The target was an ethylene-responsive transcription factor ERF109-like protein from Pooideae, possibly a single domain of it.

Target sequence: MPPRRRGASGYRGVRQRPNGGFYSEIRSGQLRLGLGTFETAHEAARAYDAAAWRLGRPRPQMNFDDVHTLQQALDVAPPPRLRTAQDRAEHAERQRRLLVAHEDERTMAE

Starting minibinder sequence: SALLELMYDSFLAAALDAVGGDFDENYRAMQRYLRDFRRLLPQVEDPAERRELERKLRQMEALFREVSREKREYEREKRRRDRDDQ

All structures and outcomes described here were computed, and none was confirmed by experiment.

L63M, in helix 3 of the starting binder, sharply decreased predicted affinity. L63 had rested against target L98, whereas the methionine variant could not be placed on the target with confidence. The longer, more flexible side chain may have fitted this hydrophobic contact less well. The starting design remained the template, the best design so far and the basis for the next variant.

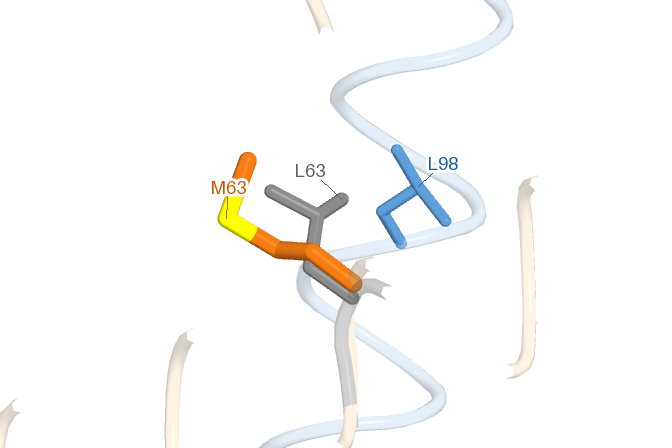
L63M near target L98, with the variant laid onto the template's pose, the old side chain in gray, the new one in orange and the target residue in blue. Dashes in these pictures mark polar contacts in a single prediction; the text goes by what most predictions agree on, which may be fewer bonds.

The helix 1 variant M7L/S10Q was strongly disfavored by the calculation. Binder M7 had only grazed target L31, while S10 had lain against target L33 and hydrogen-bonded to the backbone of G34. No reliable complex emerged for the variant. Glutamine may have been too large so close to the target strand, although the two mutations were not separated.

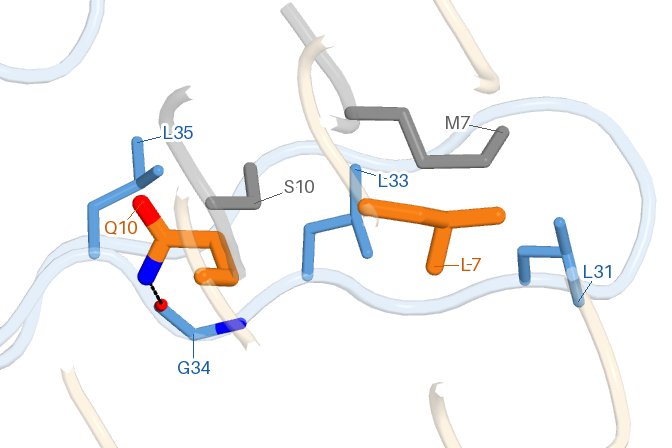
M7L/S10Q with target L31, L33, G34 and L35.

With E70R in helix 3, the binder was predicted to bind far more weakly. E70 had formed salt bridges with target R94 and R97, and the model found no dependable arrangement after the mutation. Reversing the charge probably replaced attraction to these arginines with repulsion.

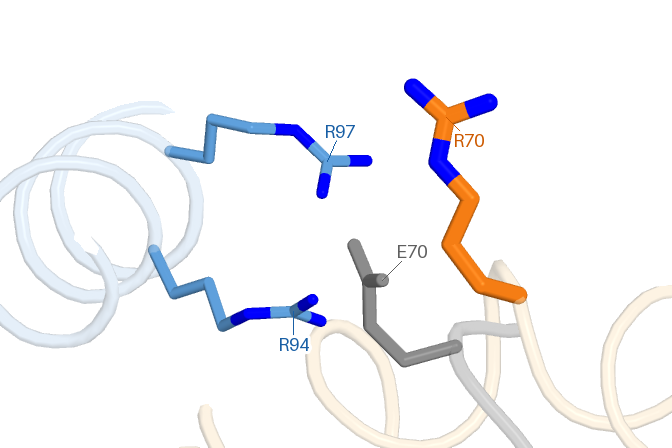
E70R near target R94 and R97, with the variant superimposed on the template's pose.

D22E/D36L was much less likely to bind, by the model. Binder D22, in the loop after helix 1, had made a salt bridge with target R17, and D36 in helix 2 had contacted target L31. One mutation lengthened an acidic side chain and the other removed a charge, but the variant's placement was too uncertain to show which mattered.

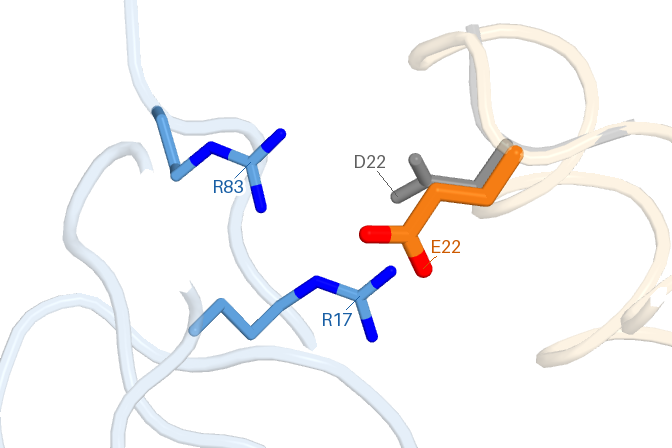
D22E near target R17 and R83, with the variant laid onto the template's pose.

A62H, in helix 3, caused a large decrease in predicted affinity. A62 had been in marginal contact with target H102 and E105, and the variant had no well-defined binding mode. Crowding by the larger histidine was possible, but these faint contacts did not establish a cause.

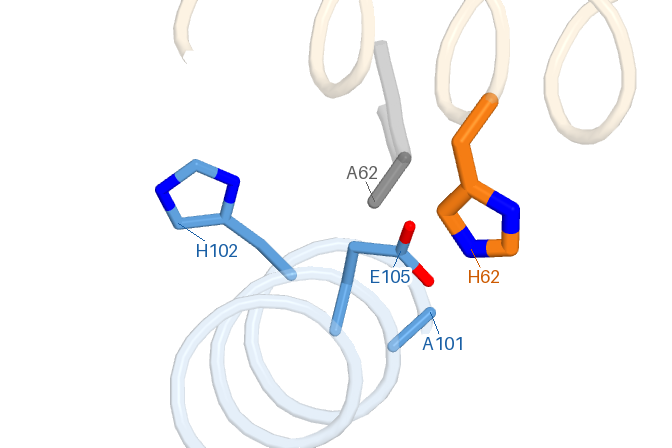
A62H with target A101, H102 and E105.

E5K, in helix 1, was heavily disfavored by the calculation. E5 had only brushed target R54, and the lysine variant yielded no trustworthy complex. A positive charge may have been unwelcome beside that arginine, which formed a salt bridge with binder D9 in the template.

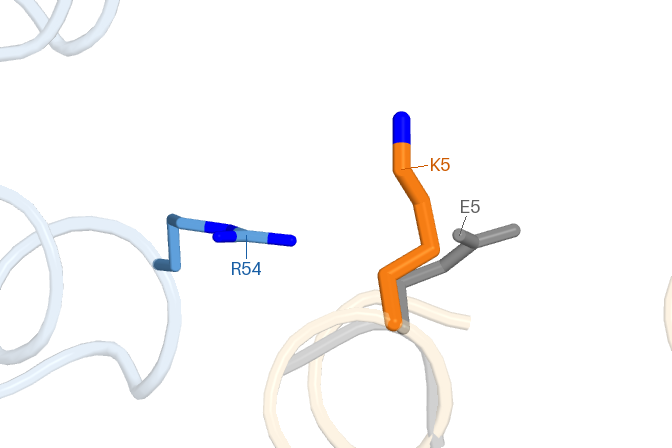
E5K near target R54, with the variant overlaid on the template's pose.

E25L/E70D was predicted to bind much more weakly, leaving the starting design as the template. Binder E25, in helix 2, had no persistent target contact, whereas E70 had paired with target R94 and R97. The shorter aspartate may have kept the charge without the necessary reach. However, the model could not position the variant reliably, and an effect of E25L was not excluded.

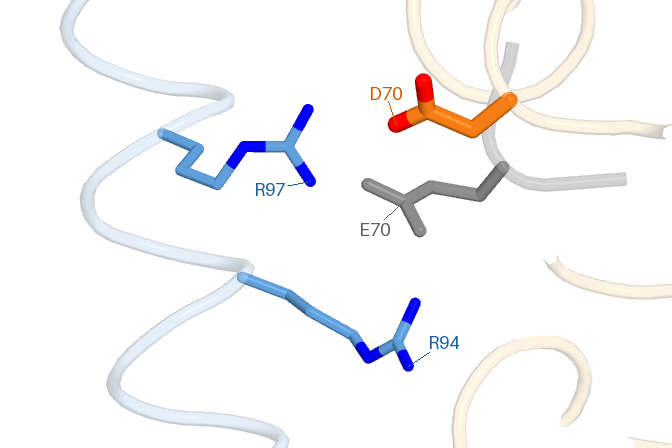
E70D near target R94 and R97, with the variant laid onto the template's pose.

L16D, in helix 1, greatly increased predicted affinity. L16 had simply leaned on target H91. In the variant the binder shifted, and D16 contacted target R81 and H91, hydrogen-bonded to H91 and formed a salt bridge with R94. A short polar side chain apparently suited this arginine-rich region better than leucine, whose side chain cannot form hydrogen bonds. This variant became the template.

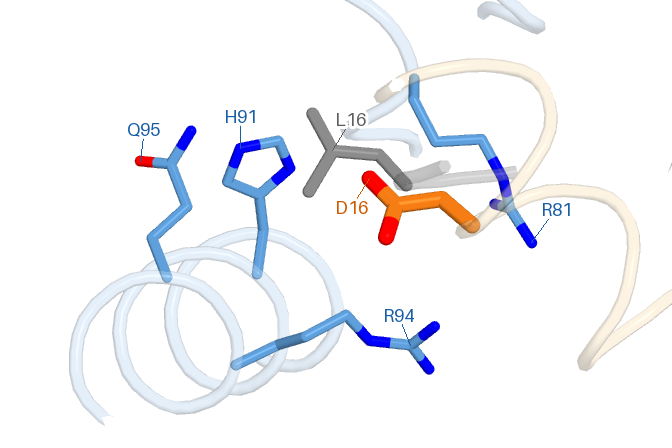
L16D with target R81, H91, R94 and Q95.

D16N/G20P was predicted to bind more tightly than the L16D template. Binder N16 gave up the aspartate's interactions with target H91 and R94, instead hydrogen-bonding to the backbone of R81 and lying against R83. In the binder loop, G20 had made no lasting contact, and P20 only just reached target A92. The binder moved again, bringing its D9 and L12 against target P80 and its E66 into a salt bridge with target R88. Proline may have stiffened the loop, and the asparagine amide may have suited the exposed target backbone, but neither mutation could be credited alone. Both were carried forward in the new template.

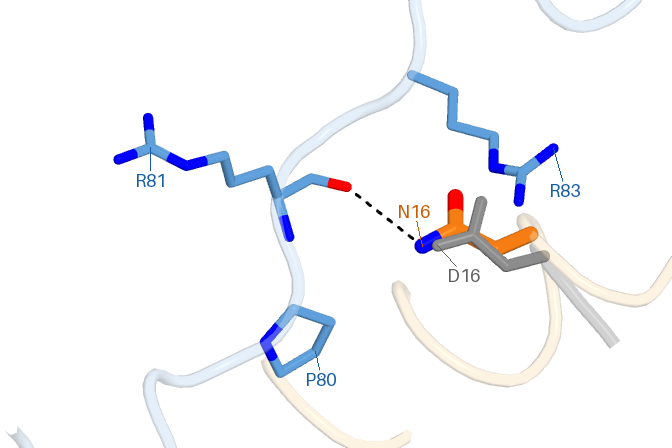
D16N near target P80, R81 and R83, with the previous binder laid onto the new pose.

S10A/N16R left predicted affinity about the same and was not retained. Binder A10 lay against target L33 in place of the serine's hydrogen bond to G34. Binder R16 left target R81 and R83 for H91, which it contacted and hydrogen-bonded through its own backbone. Target R88 lost its salt bridge with binder E66 but gained a hydrogen bond to the backbone of binder A15. These exchanges may have roughly cancelled.

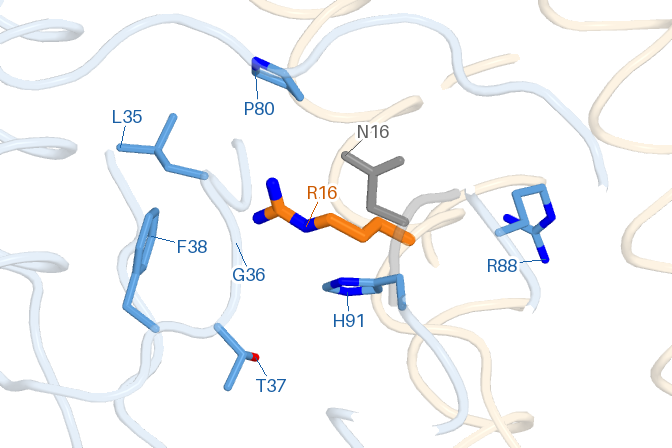
N16R with target L35, G36, T37, F38, P80, R88 and H91.

Y33I, in helix 2, was neither favored nor disfavored by the calculation, and the template was kept. The tyrosine had packed against target L33 and hydrogen-bonded to the backbone of G34, while isoleucine made no consistent contact. Binder M7 gained a contact with target L31, which may have compensated, or the tyrosine may have contributed less than its contacts suggested.

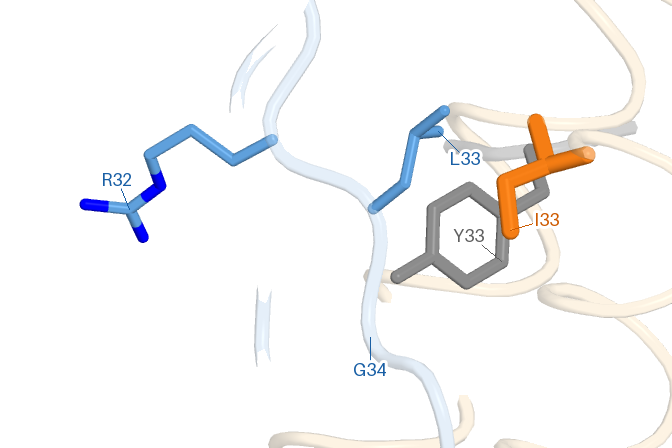
Y33I with target R32, L33 and G34.

The helix 1 variant L3D was about as likely to bind as the template, by the model. Aspartate preserved the leucine's contact with target L31 and added a hydrogen bond to S28, and binder M7 also settled against target L31. This position near the binder's N terminus thus seemed not to require a hydrophobic side chain. The mutation was not carried forward.

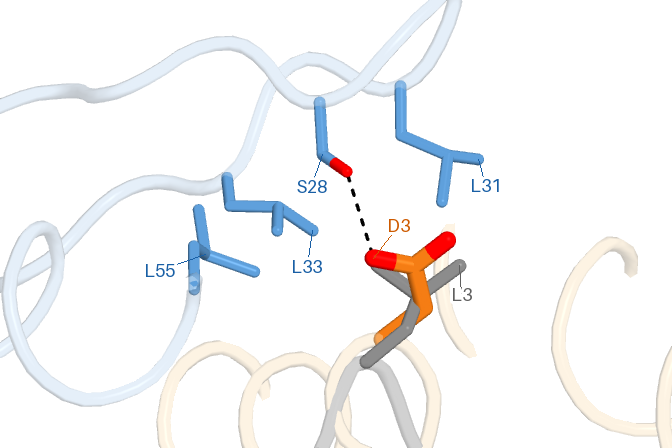
L3D with target S28, L31, L33 and L55.

For N16E/L63T, predicted affinity decreased steeply. Binder E16 stayed against target R83 and formed a salt bridge with it, but lacked the asparagine's hydrogen bond to the R81 backbone. Binder L63 had packed against target L82 in this template, and the smaller, more polar threonine held no stable contact. As the binder shifted, its D9 and L12 left target P80, its D17 traded a hydrogen bond to target T37 for contacts with T84 and the A85 backbone, and its L3 reached target L55. The new interactions apparently did not offset the losses, which could not be assigned to either mutation alone.

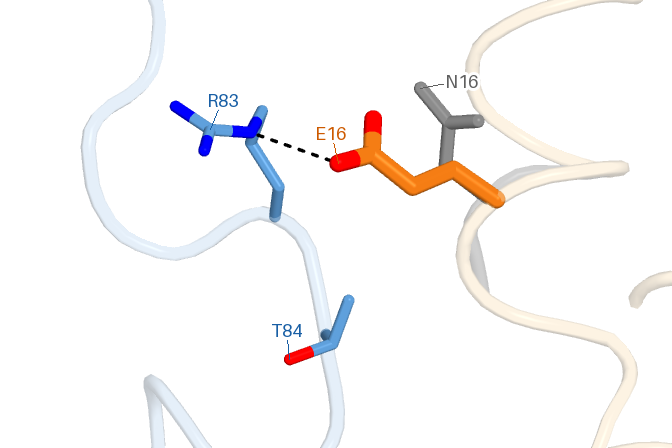
N16E near target R83 and T84, with the template binder laid onto the new pose.

R39K/E77L made no appreciable difference to predicted affinity and was not adopted. Binder R39, in helix 2, had skimmed target L31, and lysine made no sustained contact. Position 77, in helix 3, had no steady partner before or after. Binder D36 lost its contact with target L31 at no evident net cost.

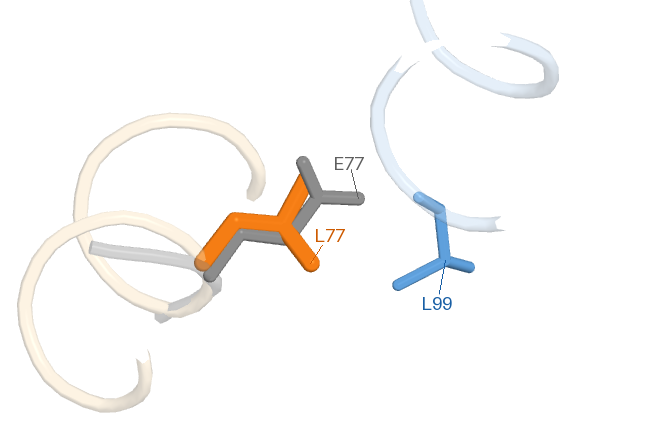
E77L and target L99, with the template binder superimposed on the new pose.

E77D was predicted to bind about as tightly as the template, which stayed in place. Neither acidic side chain engaged the target consistently. Elsewhere, target R88 exchanged its salt bridge with binder E66 for a hydrogen bond to the backbone of binder A15, suggesting that it could accept either partner.

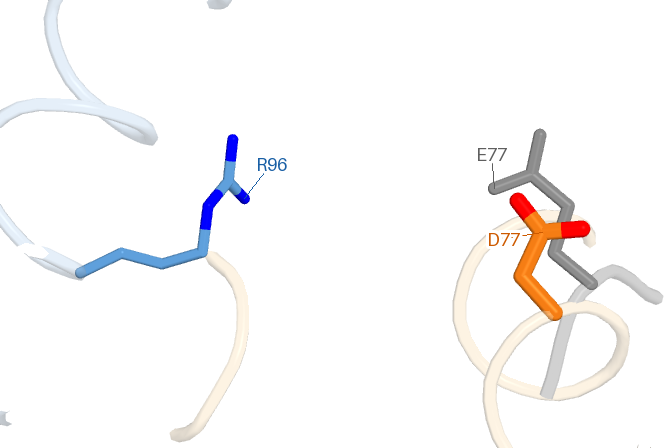
E77D and target R96.

With E77F, predicted affinity was essentially unchanged, as was the template. Phenylalanine, like glutamate, found no regular partner on the target. The tolerance of acidic, aliphatic and aromatic residues was consistent with binder position 77 lying outside the interface.

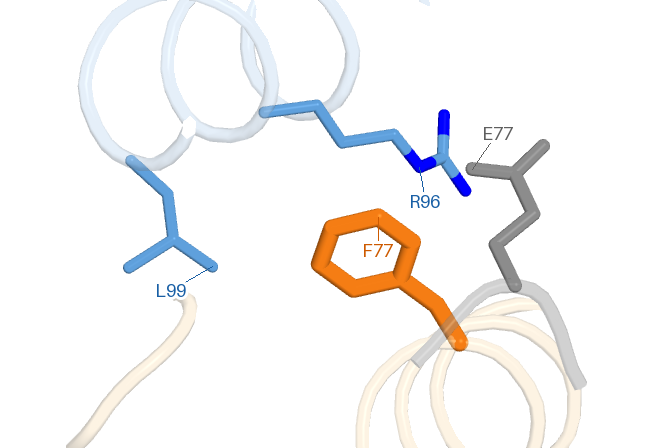
E77F with target R96 and L99.

D36E, in helix 2, was neutral in the calculation and was not kept. Glutamate lay against target L31 as aspartate had, although binder L3 lost its contact with that residue. This edge of the interface appeared to accommodate either length of acidic side chain.

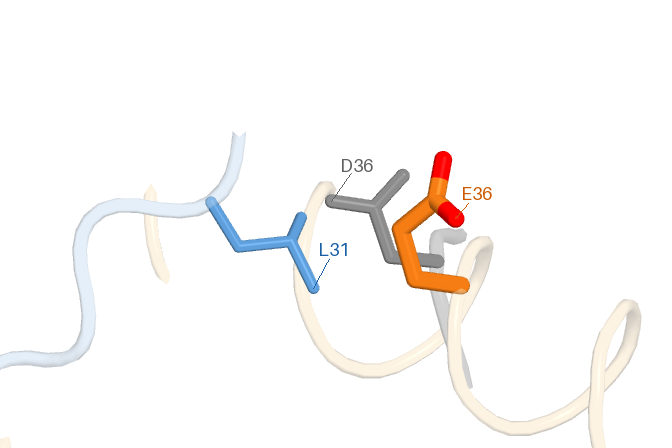
D36E with target L31.

L6V/L12Q, in helix 1, was predicted to bind more weakly. Binder L6 had sat among target L33, A51 and L55, and the shorter valine kept L33 and L55 but touched R54 instead of A51. Binder L12 had covered target P80 and L82, whereas glutamine retained only L82. The contact of binder D9 with target P80 and the salt bridge of binder E66 with target R88 were also lost. Poorer hydrophobic packing was a likely cause, though the share of each mutation was unresolved.

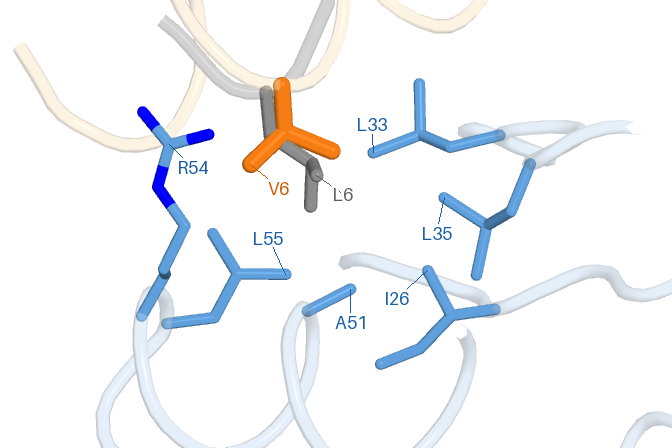
L6V with target I26, L33, L35, A51, R54 and L55.

The best design overall was the template carrying L16N/G20P relative to the start. It was predicted to bind far more tightly than the starting design, and its interface was modelled with confidence.

Final sequence: SALLELMYDSFLAAANDAVPGDFDENYRAMQRYLRDFRRLLPQVEDPAERRELERKLRQMEALFREVSREKREYEREKRRRDRDDQ

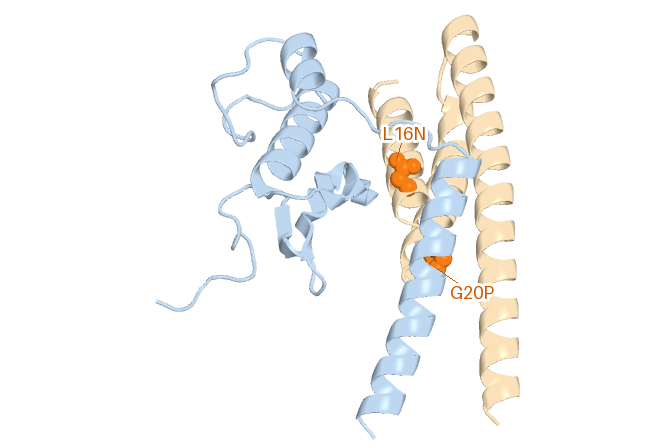
The final complex, with the target in pale blue, the binder in pale orange and the side chains that differ from the start as orange spheres.

Taken together, the predictions favored a binder whose helix 1 supplied hydrophobic side chains to two target patches. Binder L6 met target L33, A51 and L55, with binder M7 also on L33. Binder L12 covered target P80 and L82, joined at L82 by binder L63 from helix 3. Every variant that replaced leucine at position 6, 12 or 63 was disfavored, although only L63M was tested alone. At position 16, the clearest gain came from a short, polar, hydrogen-bonding side chain: aspartate on its own or, better still, asparagine together with proline at position 20. Small residues appeared to suit position 10, beside the backbone of target G34.

Around these contacts, the predictions favored acidic residues facing the target's arginines. In the final model, binder D9 paired with target R54, D22 with target R17, and E66 and E70 with target R88, while binder D17 hydrogen-bonded to target T37. Results on the starting design argued against positive charge at binder positions 5 and 70 and against histidine at 62. Preserving charge was no guarantee, since the double variants containing D22E or E70D were strongly disfavored, and neither was adding a salt bridge, as N16E/L63T showed. Binder positions 3, 33, 39 and 77 tolerated the substitutions tried, and position 36 accepted glutamate, but none of these changes increased predicted affinity.